# A lysine among acids: designing an antibody Fv against a plant DM2 domain

The most distinctive residue of this site is a lysine on a surface helix, with glutamates around it on the same face. It offers a binder one positive charge in a mostly negative neighborhood. The target is a DM2 domain-containing protein from Mesangiospermae, the large group that holds most flowering plants. The binder is an antibody Fv, with heavy chain HC and light chain LC. Both the structures and the binding outcomes described here were computed by models; none was measured.

Target sequence: MLSSGSIKPAQKERKPKKEREASDESPRKGKRQKGSTGFLAPLQLSDALMKFIGTGETELPRSDVVKRIWDYIKENNLQDPADKRNIICDEKLKELFEVDYFTGFTVSKLLTAHFIKMK

Starting design, HC then LC: VH: EVQLVESGGGLVQPGGSLRLSCAASGFTSGSSAFHWVRQAPGKGLEWVASIRPRKGTTSYADSVKGRFTISADTSKNTAYLQMNSLRAEDTAVYYCARLQPVRDPVTGYLLLRVYWGQGTLVTVSS VL: DIQMTQSPSSLSASVGDRVTITCRASQSVGPFFAWYQQKPGKAPKLLIYSATTLDSGVPSRFSGSRSGTDFTLTISSLQPEDFATYYCQQHYGTPWTFGQGTKVEIK

Modelled complex:
């Protein structure tokens, strides 16, 4: 939040959708189309993101990680109930994003540093 | 017990320098930013500067840019405000503040509470 | 910068009166908002954080509400110890900004 001023809701970004089963932490199965690039392509995770997820994966698609972040946010009551766009970081999420709070549309931006491009 | 303790205030001549400290204890995360807020005699509250101690990201009020430098020592859980080229209008009580997430015991939702120290007086006078 | 417009700047009221102080933010600040009480020679005392949550040890006659960018502090039955200056604050972004204060005087 001190840093939250640097994460102002200046533009709308795509919010994650809760289309995945909570128990399915693996890459896409069945009904989702596999992407070879972009939002659906598996990317190497940063150490901080691996620690946050805690299930052992070293690579995941952005779409899967975004869903897991939103599941975590909702399961832990991190949204302001009067305006669910505002997210307050608990200790675990603060260790990952290093801000005291953020707006929900910035999740993809905050995650960018946590995906390691493999060339 | 969450606590913030400011120190280092005193009397200094215009153009002089002073270094304030803010020692924190009892916070659940060391990554929360430190903020300095000041209050001149008979005036309202003015935010001065902030630092995220691990990232080192800083921000300053226009009134102090180029003269004040905020820093942090994560091993001591302490922030510092180096104040140079002091002016009479810098005379104020300087407070340290930090945010911490707390659970609403009734709803279970996470809230963000601001914690303050008791302040340290800086007087800039010939 | 987010402007916090607080009103009134001062008021006089009798013990037992209901007192209302308002603060308007120039943009949405969500729940990242607090109310403070300050008595002469003392540090500001947190009354309400997250816009509506009463801080521990603060009497229940104090309450906070939010509607959009409008925030209200209410003292339901003013007591002699409540005469002080009250400030609103946003911590949505830096710089943190404060209202100019409302001085409450007991008649």
């Amino acid at each position: 939040m001190l840093s939250s001023g640097s994460i102002k809701p200046a533009q709308k970004e795509r919010k994650p959708k809760k289309e995945r089963e909570a128990s399915d932490e693996s890459p896409r199965k069945g009904k989702r189309q596999k992407g070879s690039t972009g939002f659906l392509a598996p990317l190497q995770l940063s150490d901080a993101l691996m620690k946050f997820i805690g299930t052992g994966e070293t690579e995941l698609p952005r779409s899967d990680v975004v869903k897991r972040i939103w599941d975590y946010i909702k399961e832990n009551n991190l949204q302001d109930p009067a305006d669910k766009r505002n997210i307050i970081c608990d200790e675990k999420l603060k260790e990952l994003f290093e801000v005291d709070y953020f707006t929900g549309f910035t999740v993809s931006k905050l995650l960018t540093a946590h995906f390691i491009k493999m060339k | 017990e969450v606590q913030l303790v400011e120190s280092g205030g005193g009397l200094v001549q215009p153009g002089g320098s002073l270094r304030l400290s803010c020692a924190a204890s009892g916070f659940t995360s060391g990554s929360s930013a430190f903020h300095w807020v000041r209050q001149a005699p008979g005036k309202g509250l003015e935010w001065v500067a902030s630092i995220r101690p691990r990232k080192g990201t800083t921000s300053y009020a226009d009134s102090v840019k180029g003269r004040f430098t905020i820093s942090a020592d994560t091993s001591k859980n302490t922030a510092y405000l180096q104040m140079n080229s002091l002016r009479a209008e810098d005379t104020a009580v300087y407070y340290c503040a930090r945010l911490q997430p707390v659970r609403d015991p009734v709803t279970g939702y996470l809230l963000l509470r601001v914690y303050w120290g008791q302040g340290t007086l800086v007087t800039v006078s010939s | 910068d987010i402007q916090m417009t607080q009103s009134p700047s001062s008021l006089s009221a009798s013990v037992g009166d209901r007192v209302t102080i308002t603060c308007r933010a120039s943009q949405s600040v969500g729940p990242f908002f607090a109310w403070y009480q300050q008595k002469p020679g003392k540090a500001p005392k947190l009354l309400i954080y997250s816009a509506t949550t009463l801080d521990s040890g603060v009497p229940s006659r104090f309450s906070g509400s939010r509607s959009g960018t409008d925030f209200t502090l209410t003292i339901s039955s003013l007591q002699p110890e409540d005469f002080a200056t009250y400030y609103c604050q946003q911590h949505y972004g830096t710089p943190w900004t404060f209202g100019q204060g409302t001085k409450v005087e007991i008649k």

Residues are numbered sequentially along each chain. The lysine is target Lys94, and its acidic neighbors are Glu91, Glu95 and Glu98. Beside them run a loop from Asn77 to Asp83 and strand residues that include Asn86, Ile88 and Tyr101. In the starting design, HC CDR1 and CDR2 faced the acidic helix, HC CDR3 ran from Lys94 to Asn77, and LC covered Asp80, Asn86 and Tyr101. This design was the first parent; any design predicted to bind better replaced it.

## HC CDR3 and CDR1 against the asparagine loop and helix

The first substitution was HC R103L. In the parent, the Arg103 side chain hydrogen-bonded to the backbone of target Asn76. Within the binder, the R103L change was predicted to decrease affinity for the target, and the parent was kept. Leu103 held no lasting contact, the pose shifted, and the backbone hydrogen bond between HC Leu110 and target Asn77 was lost. Leucine cannot form the hydrogen bond that arginine made, which probably contributed.

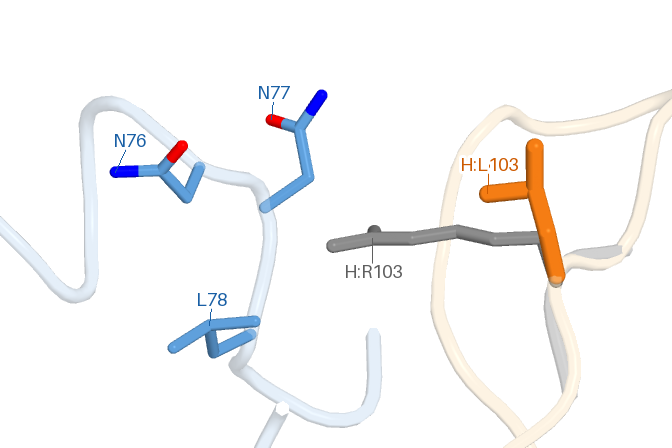
HC R103L, with the old side chain in gray, the new one in orange, and target Asn76, Asn77 and Leu78 in blue. Only one of the repeated predictions is pictured each time, with dashes for its possible hydrogen bonds; only those that persist from model to model count as bonds in the text.

The next design combined HC T28N + S29P + R103G + L110Y. Thr28 had hydrogen-bonded to target Glu91, Ser29 had rested on Lys94, and Arg103 had held the Asn76 backbone. Leu110 had paired with Asn77 through the backbone while its side chain sat against Leu78, Ile88 and Asp90. Carrying these four substitutions, the binder was predicted to be severely impaired in binding relative to the parent, which stayed in place. The model gave no reliable placement, so the new contacts cannot be read. Glycine has no side chain to replace Arg103's hydrogen bond, a plausible contributor, but the four effects cannot be separated.

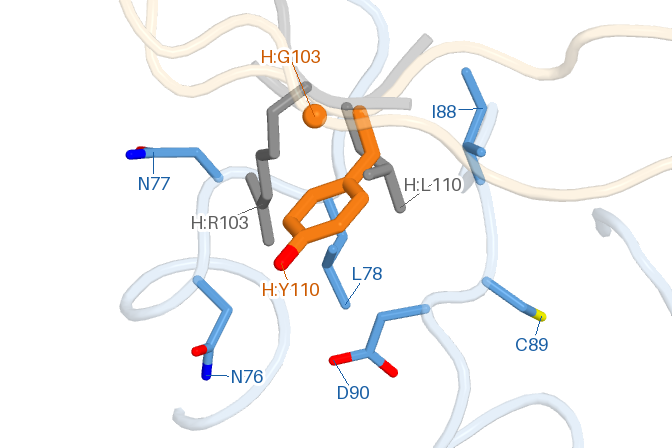
HC L110Y and R103G near target Asn76, Asn77, Leu78, Ile88, Cys89 and Asp90.

## LC CDR3 beside the target's N-terminal segment

LC T94L changed a residue that had rested against target Leu2. The interface after T94L was predicted to be plausibly more stable, and the substitution was carried forward. Leu94 made only glancing contact with target Ser3, Ser4 and Gly5. Leucine is larger and more nonpolar than threonine, but contacts this light do not explain the gain.

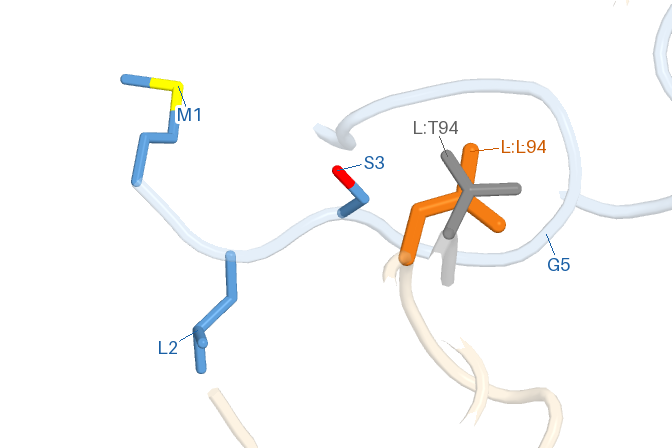
LC T94L near target Met1, Leu2, Ser3 and Gly5.

## HC CDR3 between Lys94 and Asn77

HC Q100H altered a side chain that had only grazed target Glu91. Once Q100H was considered, binding was expected to increase relative to the parent, and His100 was retained. The histidine itself merely brushed Glu91 and Lys94. Nearby, the Ser29 backbone gained a hydrogen bond to Glu91 and Ser31 settled against Glu98, while Pro101 lost its packing against Lys94. The improvement may therefore have come through the neighboring CDR1 loop rather than from the histidine's own contacts.

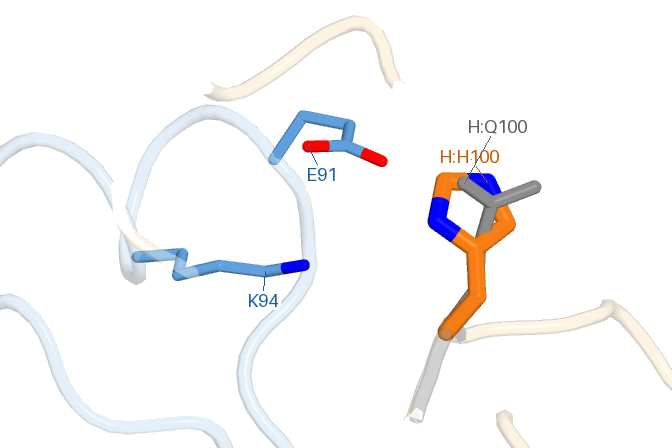
HC Q100H near target Glu91 and Lys94.

HC G108D replaced a glycine that had skimmed target Asn77. With G108D in this binder, predicted binding stayed about where it was, and the substitution was not adopted. Asp108 nonetheless hydrogen-bonded to Asn77 through both its backbone and its side chain. Polar groups must give up water to form such bonds, which may have offset the benefit.

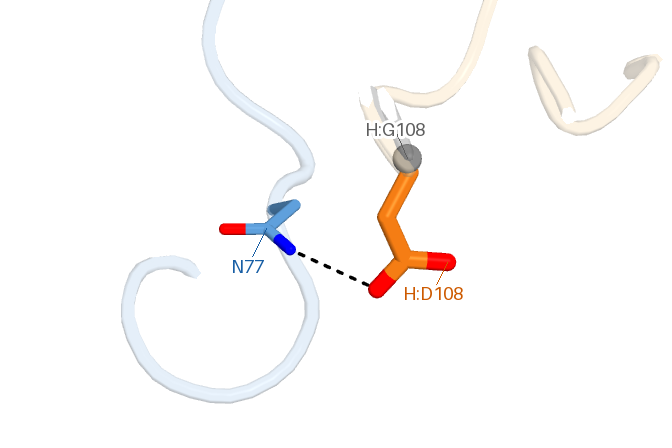
HC G108D near target Asn77, with the old binder laid onto the new pose.

## HC CDR1 and the acidic helix

HC A33N changed a small residue that had lightly touched target Asp100. The predicted outcome of A33N was a complex left essentially unchanged, and the parent was retained. Asn33 touched Asp100 no more firmly than alanine had. The pose shifted and HC Lys55 no longer lay against Glu98, yet this carried no clear predicted penalty.

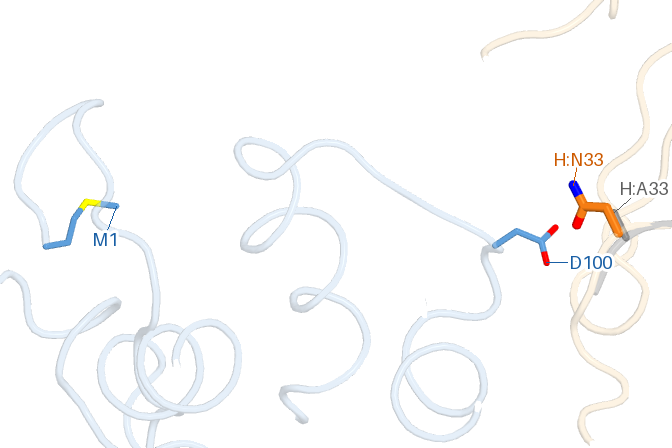
HC A33N near target Met1 and Asp100.

The following design joined HC S31D + A33K with LC Y92S + G93L. In the parent, HC Ser31 lay against target Lys94 and Glu98, and Ala33 grazed Asp100. LC Tyr92 covered Ile7 and Tyr101 and bonded to Tyr101 through its backbone, while Gly93 brushed Gly5 and Tyr101. Within the binder, this combined change was predicted to decrease affinity for the target, and none of it was kept. Asp31 lost stable contact, Lys33 still only grazed Asp100, Ser92 kept just the backbone bond, and Leu93 touched Tyr101 lightly. The pose shifted; Lys55 gained a salt bridge with Glu98, but Arg54 lost its packing there. Repulsion between Asp31 and nearby Glu98 is one possible reason, though the substitutions were not tested apart.

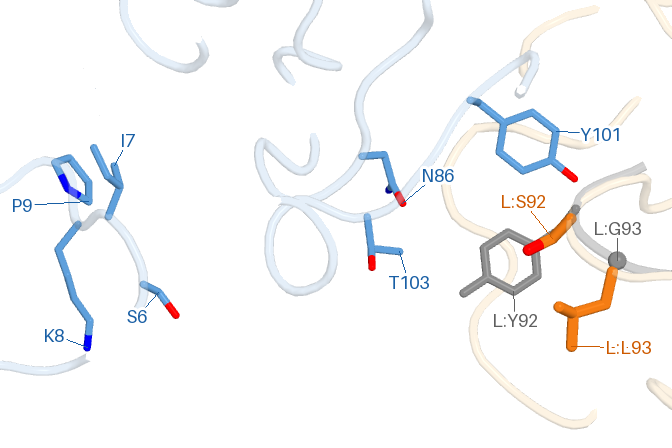
LC Y92S and G93L near target Ser6, Ile7, Lys8, Pro9, Asn86, Tyr101 and Thr103.

HC S31V + A33N + P101D + G108D came next. Ser31 and Ala33 had the contacts just described, Pro101 grazed several residues from Ile88 to Lys94, and Gly108 skimmed Asn77. Carrying these substitutions, the binder was predicted to be improved in binding relative to the parent, and all four were carried forward. Val31 kept the packing against Lys94 and Glu98, Asn33 still grazed Asp100, and Asp108 formed its two hydrogen bonds to Asn77. Asp101 formed a salt bridge with Lys94, and Lys55 formed one with Glu98. Ser32 lost its hydrogen bond to Lys94, and Arg54 its packing against Glu98. Opposite charges at Asp101 and Lys94 offer a likely reason. A33N and G108D had each been neutral alone, but the gain still belongs to the set.

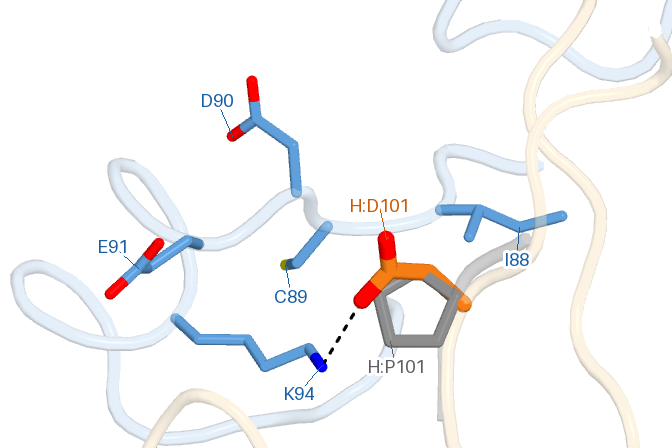
HC P101D near target Ile88, Cys89, Asp90, Glu91 and Lys94.

HC T28S + S29T + D101E + Y109S was then built on that parent. Thr28 brushed target Glu91, Ser29 brushed Lys94 and Glu95, Asp101 held its salt bridge with Lys94, and Tyr109 lay against Asn77 and Pro81. The interface after these substitutions was predicted to be plausibly less stable, and the parent stood. Ser28 packed against Glu91, Thr29 against Glu91 and Glu95, and Glu101 preserved the salt bridge. Ser109, however, reached only Pro81, and the Lys55–Glu98 salt bridge and LC Pro31's packing on Asn86 disappeared. The smaller side chain at 109 may have contributed, but this design could not isolate it.

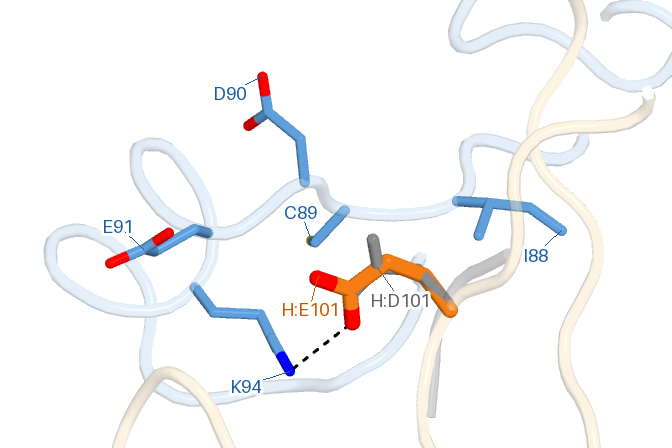
HC D101E near target Ile88, Cys89, Asp90, Glu91 and Lys94.

## The LC surface over Asp80, Asn86 and Tyr101

LC G30Y placed a large aromatic side chain where glycine had only grazed target Asn86. Once G30Y was considered, binding was expected to decrease sharply relative to the parent, which was retained. Tyr30 packed against Ala82 and HC Ser29 against Glu95, but the pose shifted. The salt bridges from HC Lys55 to Glu98 and from LC Arg66 to Asp80 were lost, as was Pro31's contact with Asn86. The added bulk probably pushed the chains out of their earlier arrangement.

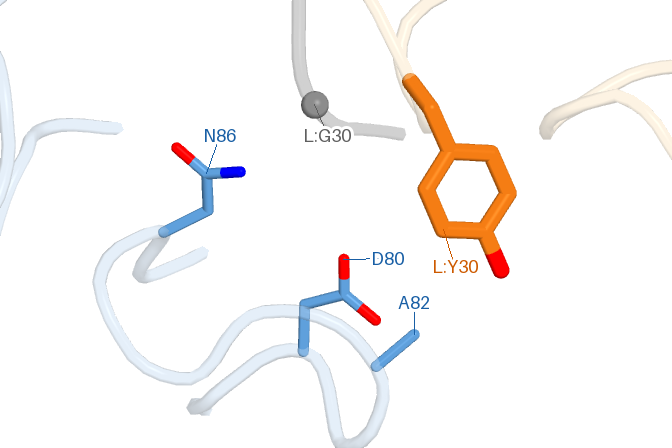
LC G30Y near target Asp80, Ala82 and Asn86.

LC Y92A removed a ring that had lain against target Tyr101, at a position that also bonded to Tyr101 through its backbone. With Y92A in this binder, predicted binding stayed about level, and the parent was unchanged. Ala92 kept the backbone hydrogen bond, and after a shift in pose the LC His91 backbone added another to Tyr101. That extra bond may have compensated for the missing ring.

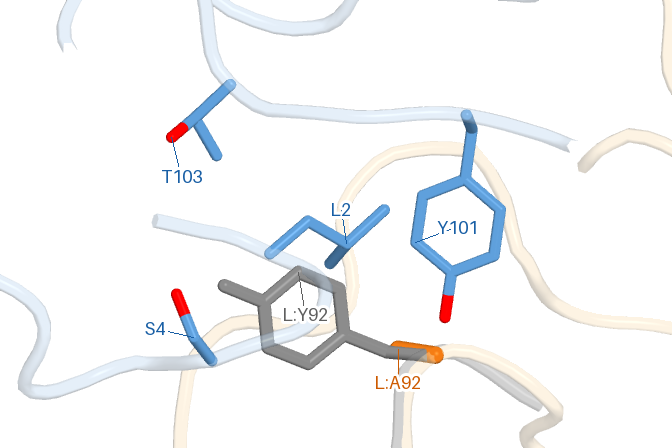
LC Y92A near target Leu2, Ser4, Tyr101 and Thr103.

A further design combined HC T28A + L110F with LC F32Q + Y92H. Thr28 had grazed Glu91, and Leu110 had held Asn77 while covering Leu78, Ile88 and Asp90. LC Phe32 had covered Asn86, Ile88 and Tyr101, and Tyr92 had engaged Tyr101. The predicted outcome of this set was a strongly destabilized complex, and the parent remained. Ala28 packed against Glu91, Phe110 reproduced leucine's contacts, and His92 made backbone and side-chain hydrogen bonds to Tyr101. Gln32 kept only Tyr101. Elsewhere, Ser29 reached Glu95 and Tyr109 reached Gln79, but the Lys55–Glu98 and Arg103–Asn76 bonds and Pro31's contact with Asn86 were lost. Putting polar glutamine in place of phenylalanine beside Ile88 is a plausible cause, not an isolated one.

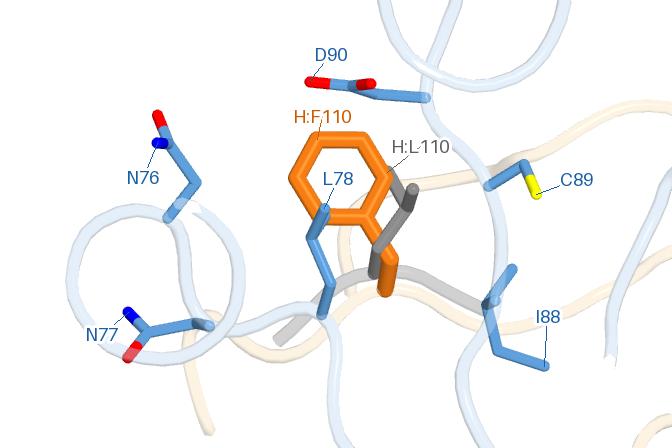
HC L110F near target Asn76, Asn77, Leu78, Ile88, Cys89 and Asp90.

## The far end of HC CDR3 over Asn77 and Pro81

HC Y109E replaced the tyrosine that lay against target Asn77 and Pro81. Within the binder, the Y109E change was predicted to decrease affinity for the target, so Tyr109 stayed. Glu109 touched only Pro81, the pose shifted, and both the Asp108 side-chain bond and the Leu110 backbone bond to Asn77 were lost. Glutamate has no aromatic ring to cover this surface, a likely part of the loss.

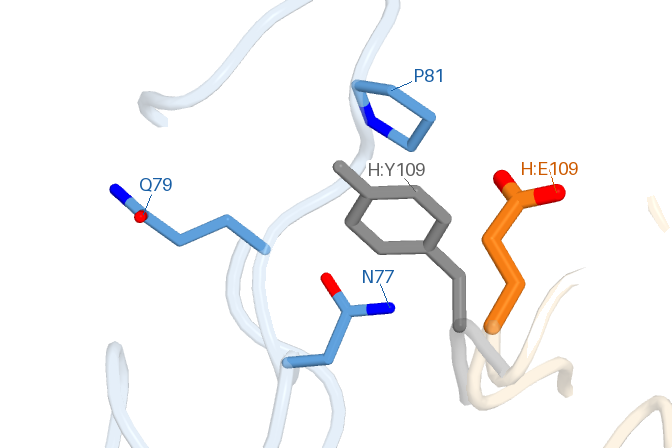
HC Y109E near target Asn77, Gln79 and Pro81.

HC Y109S tested a small polar residue at the same place, against the same tyrosine contacts. Carrying Y109S, the binder was predicted to be impaired in binding relative to the parent, which was kept. Ser109 met only Pro81. Arg103 gained a hydrogen bond to the Asn77 backbone, but the Lys55–Glu98 salt bridge and Pro31's contact with Asn86 were lost. Serine, like glutamate, lacks the ring, which probably matters here.

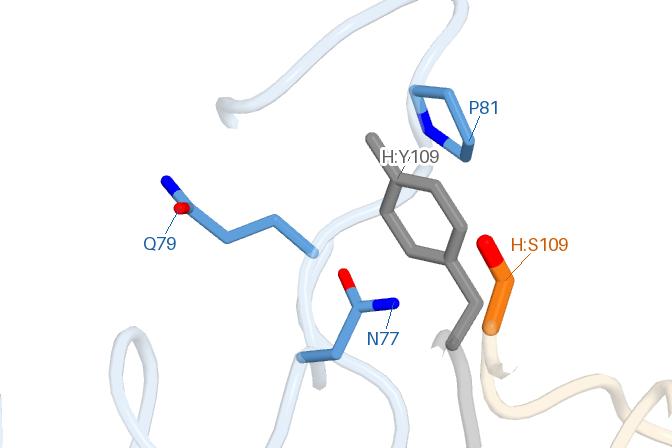
HC Y109S near target Asn77, Gln79 and Pro81.

HC D108T changed the aspartate that hydrogen-bonded to target Asn77 through its backbone and side chain. The interface after D108T was predicted to be plausibly as stable as before, and Asp108 was retained. Thr108 kept the side-chain hydrogen bond but lost the backbone one as the pose shifted. Threonine is also polar, which may be enough at this position.

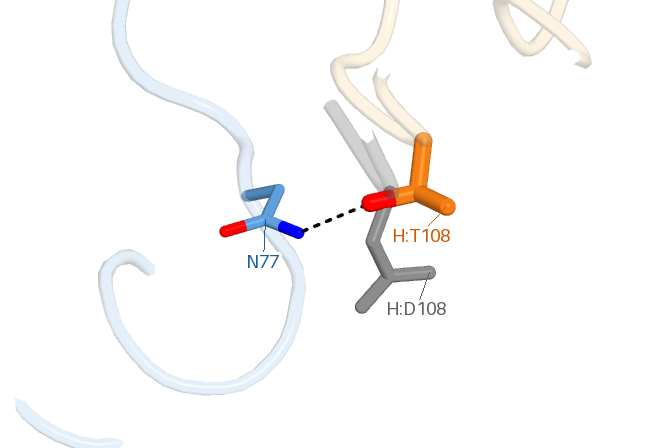
HC D108T near target Asn77.

## The final design

The overall best was the parent that stood at the end, carrying HC S31V + A33N + Q100H + P101D + G108D and LC T94L. It was predicted to bind far better than the starting design, with a confidently modeled interface.

Final design, HC then LC: VH: EVQLVESGGGLVQPGGSLRLSCAASGFTSGVSNFHWVRQAPGKGLEWVASIRPRKGTTSYADSVKGRFTISADTSKNTAYLQMNSLRAEDTAVYYCARLHDVRDPVTDYLLLRVYWGQGTLVTVSS VL: DIQMTQSPSSLSASVGDRVTITCRASQSVGPFFAWYQQKPGKAPKLLIYSATTLDSGVPSRFSGSRSGTDFTLTISSLQPEDFATYYCQQHYGLPWTFGQGTKVEIK

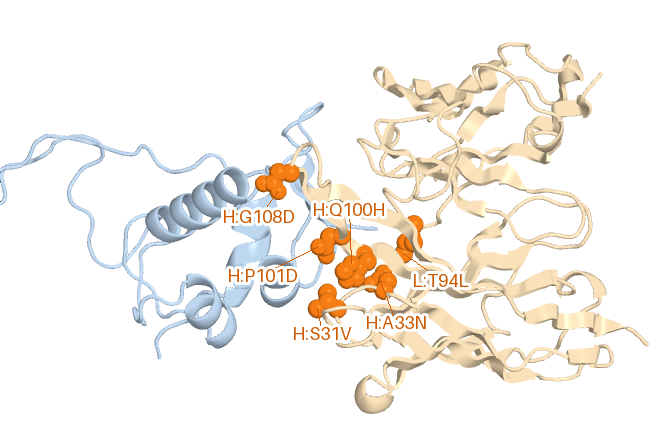
The whole final complex, with the target in pale blue, the binder in pale orange, and side chains that differ from the start as orange spheres.

## What this target wants from a binder

The predictions favored opposite charges around the helix. HC Arg52, Arg54 and Lys55 met Glu95 and Glu98 in the final model, though none of the three was itself varied. An acid at HC 101 suited Lys94, but its benefit was seen only within a set. At HC 31, valine appeared in an improved set and aspartate in a weakened one, so an acid near Glu98 looks risky rather than excluded.

Along the asparagine loop, the clearest predicted needs were arginine at HC 103 and tyrosine at HC 109: leucine at the first, and glutamate or serine at the second, each weakened predicted binding alone. HC 108 was tolerant, with glycine, aspartate and threonine predicted to perform about equally in the backgrounds tested. HC Leu110 is best left alone, since both aromatic replacements came in sets that fared much worse.

On the light chain, the predictions favored glycine at LC 30, where a bulky tyrosine was very costly, and leucine at LC 94, for reasons the contacts do not show. LC Phe32 should probably stay nonpolar beside Ile88, and LC 92 could lose its ring without a clear predicted penalty. More broadly, a new contact did not guarantee a gain: several substitutions added one while the predicted binding stayed level or fell.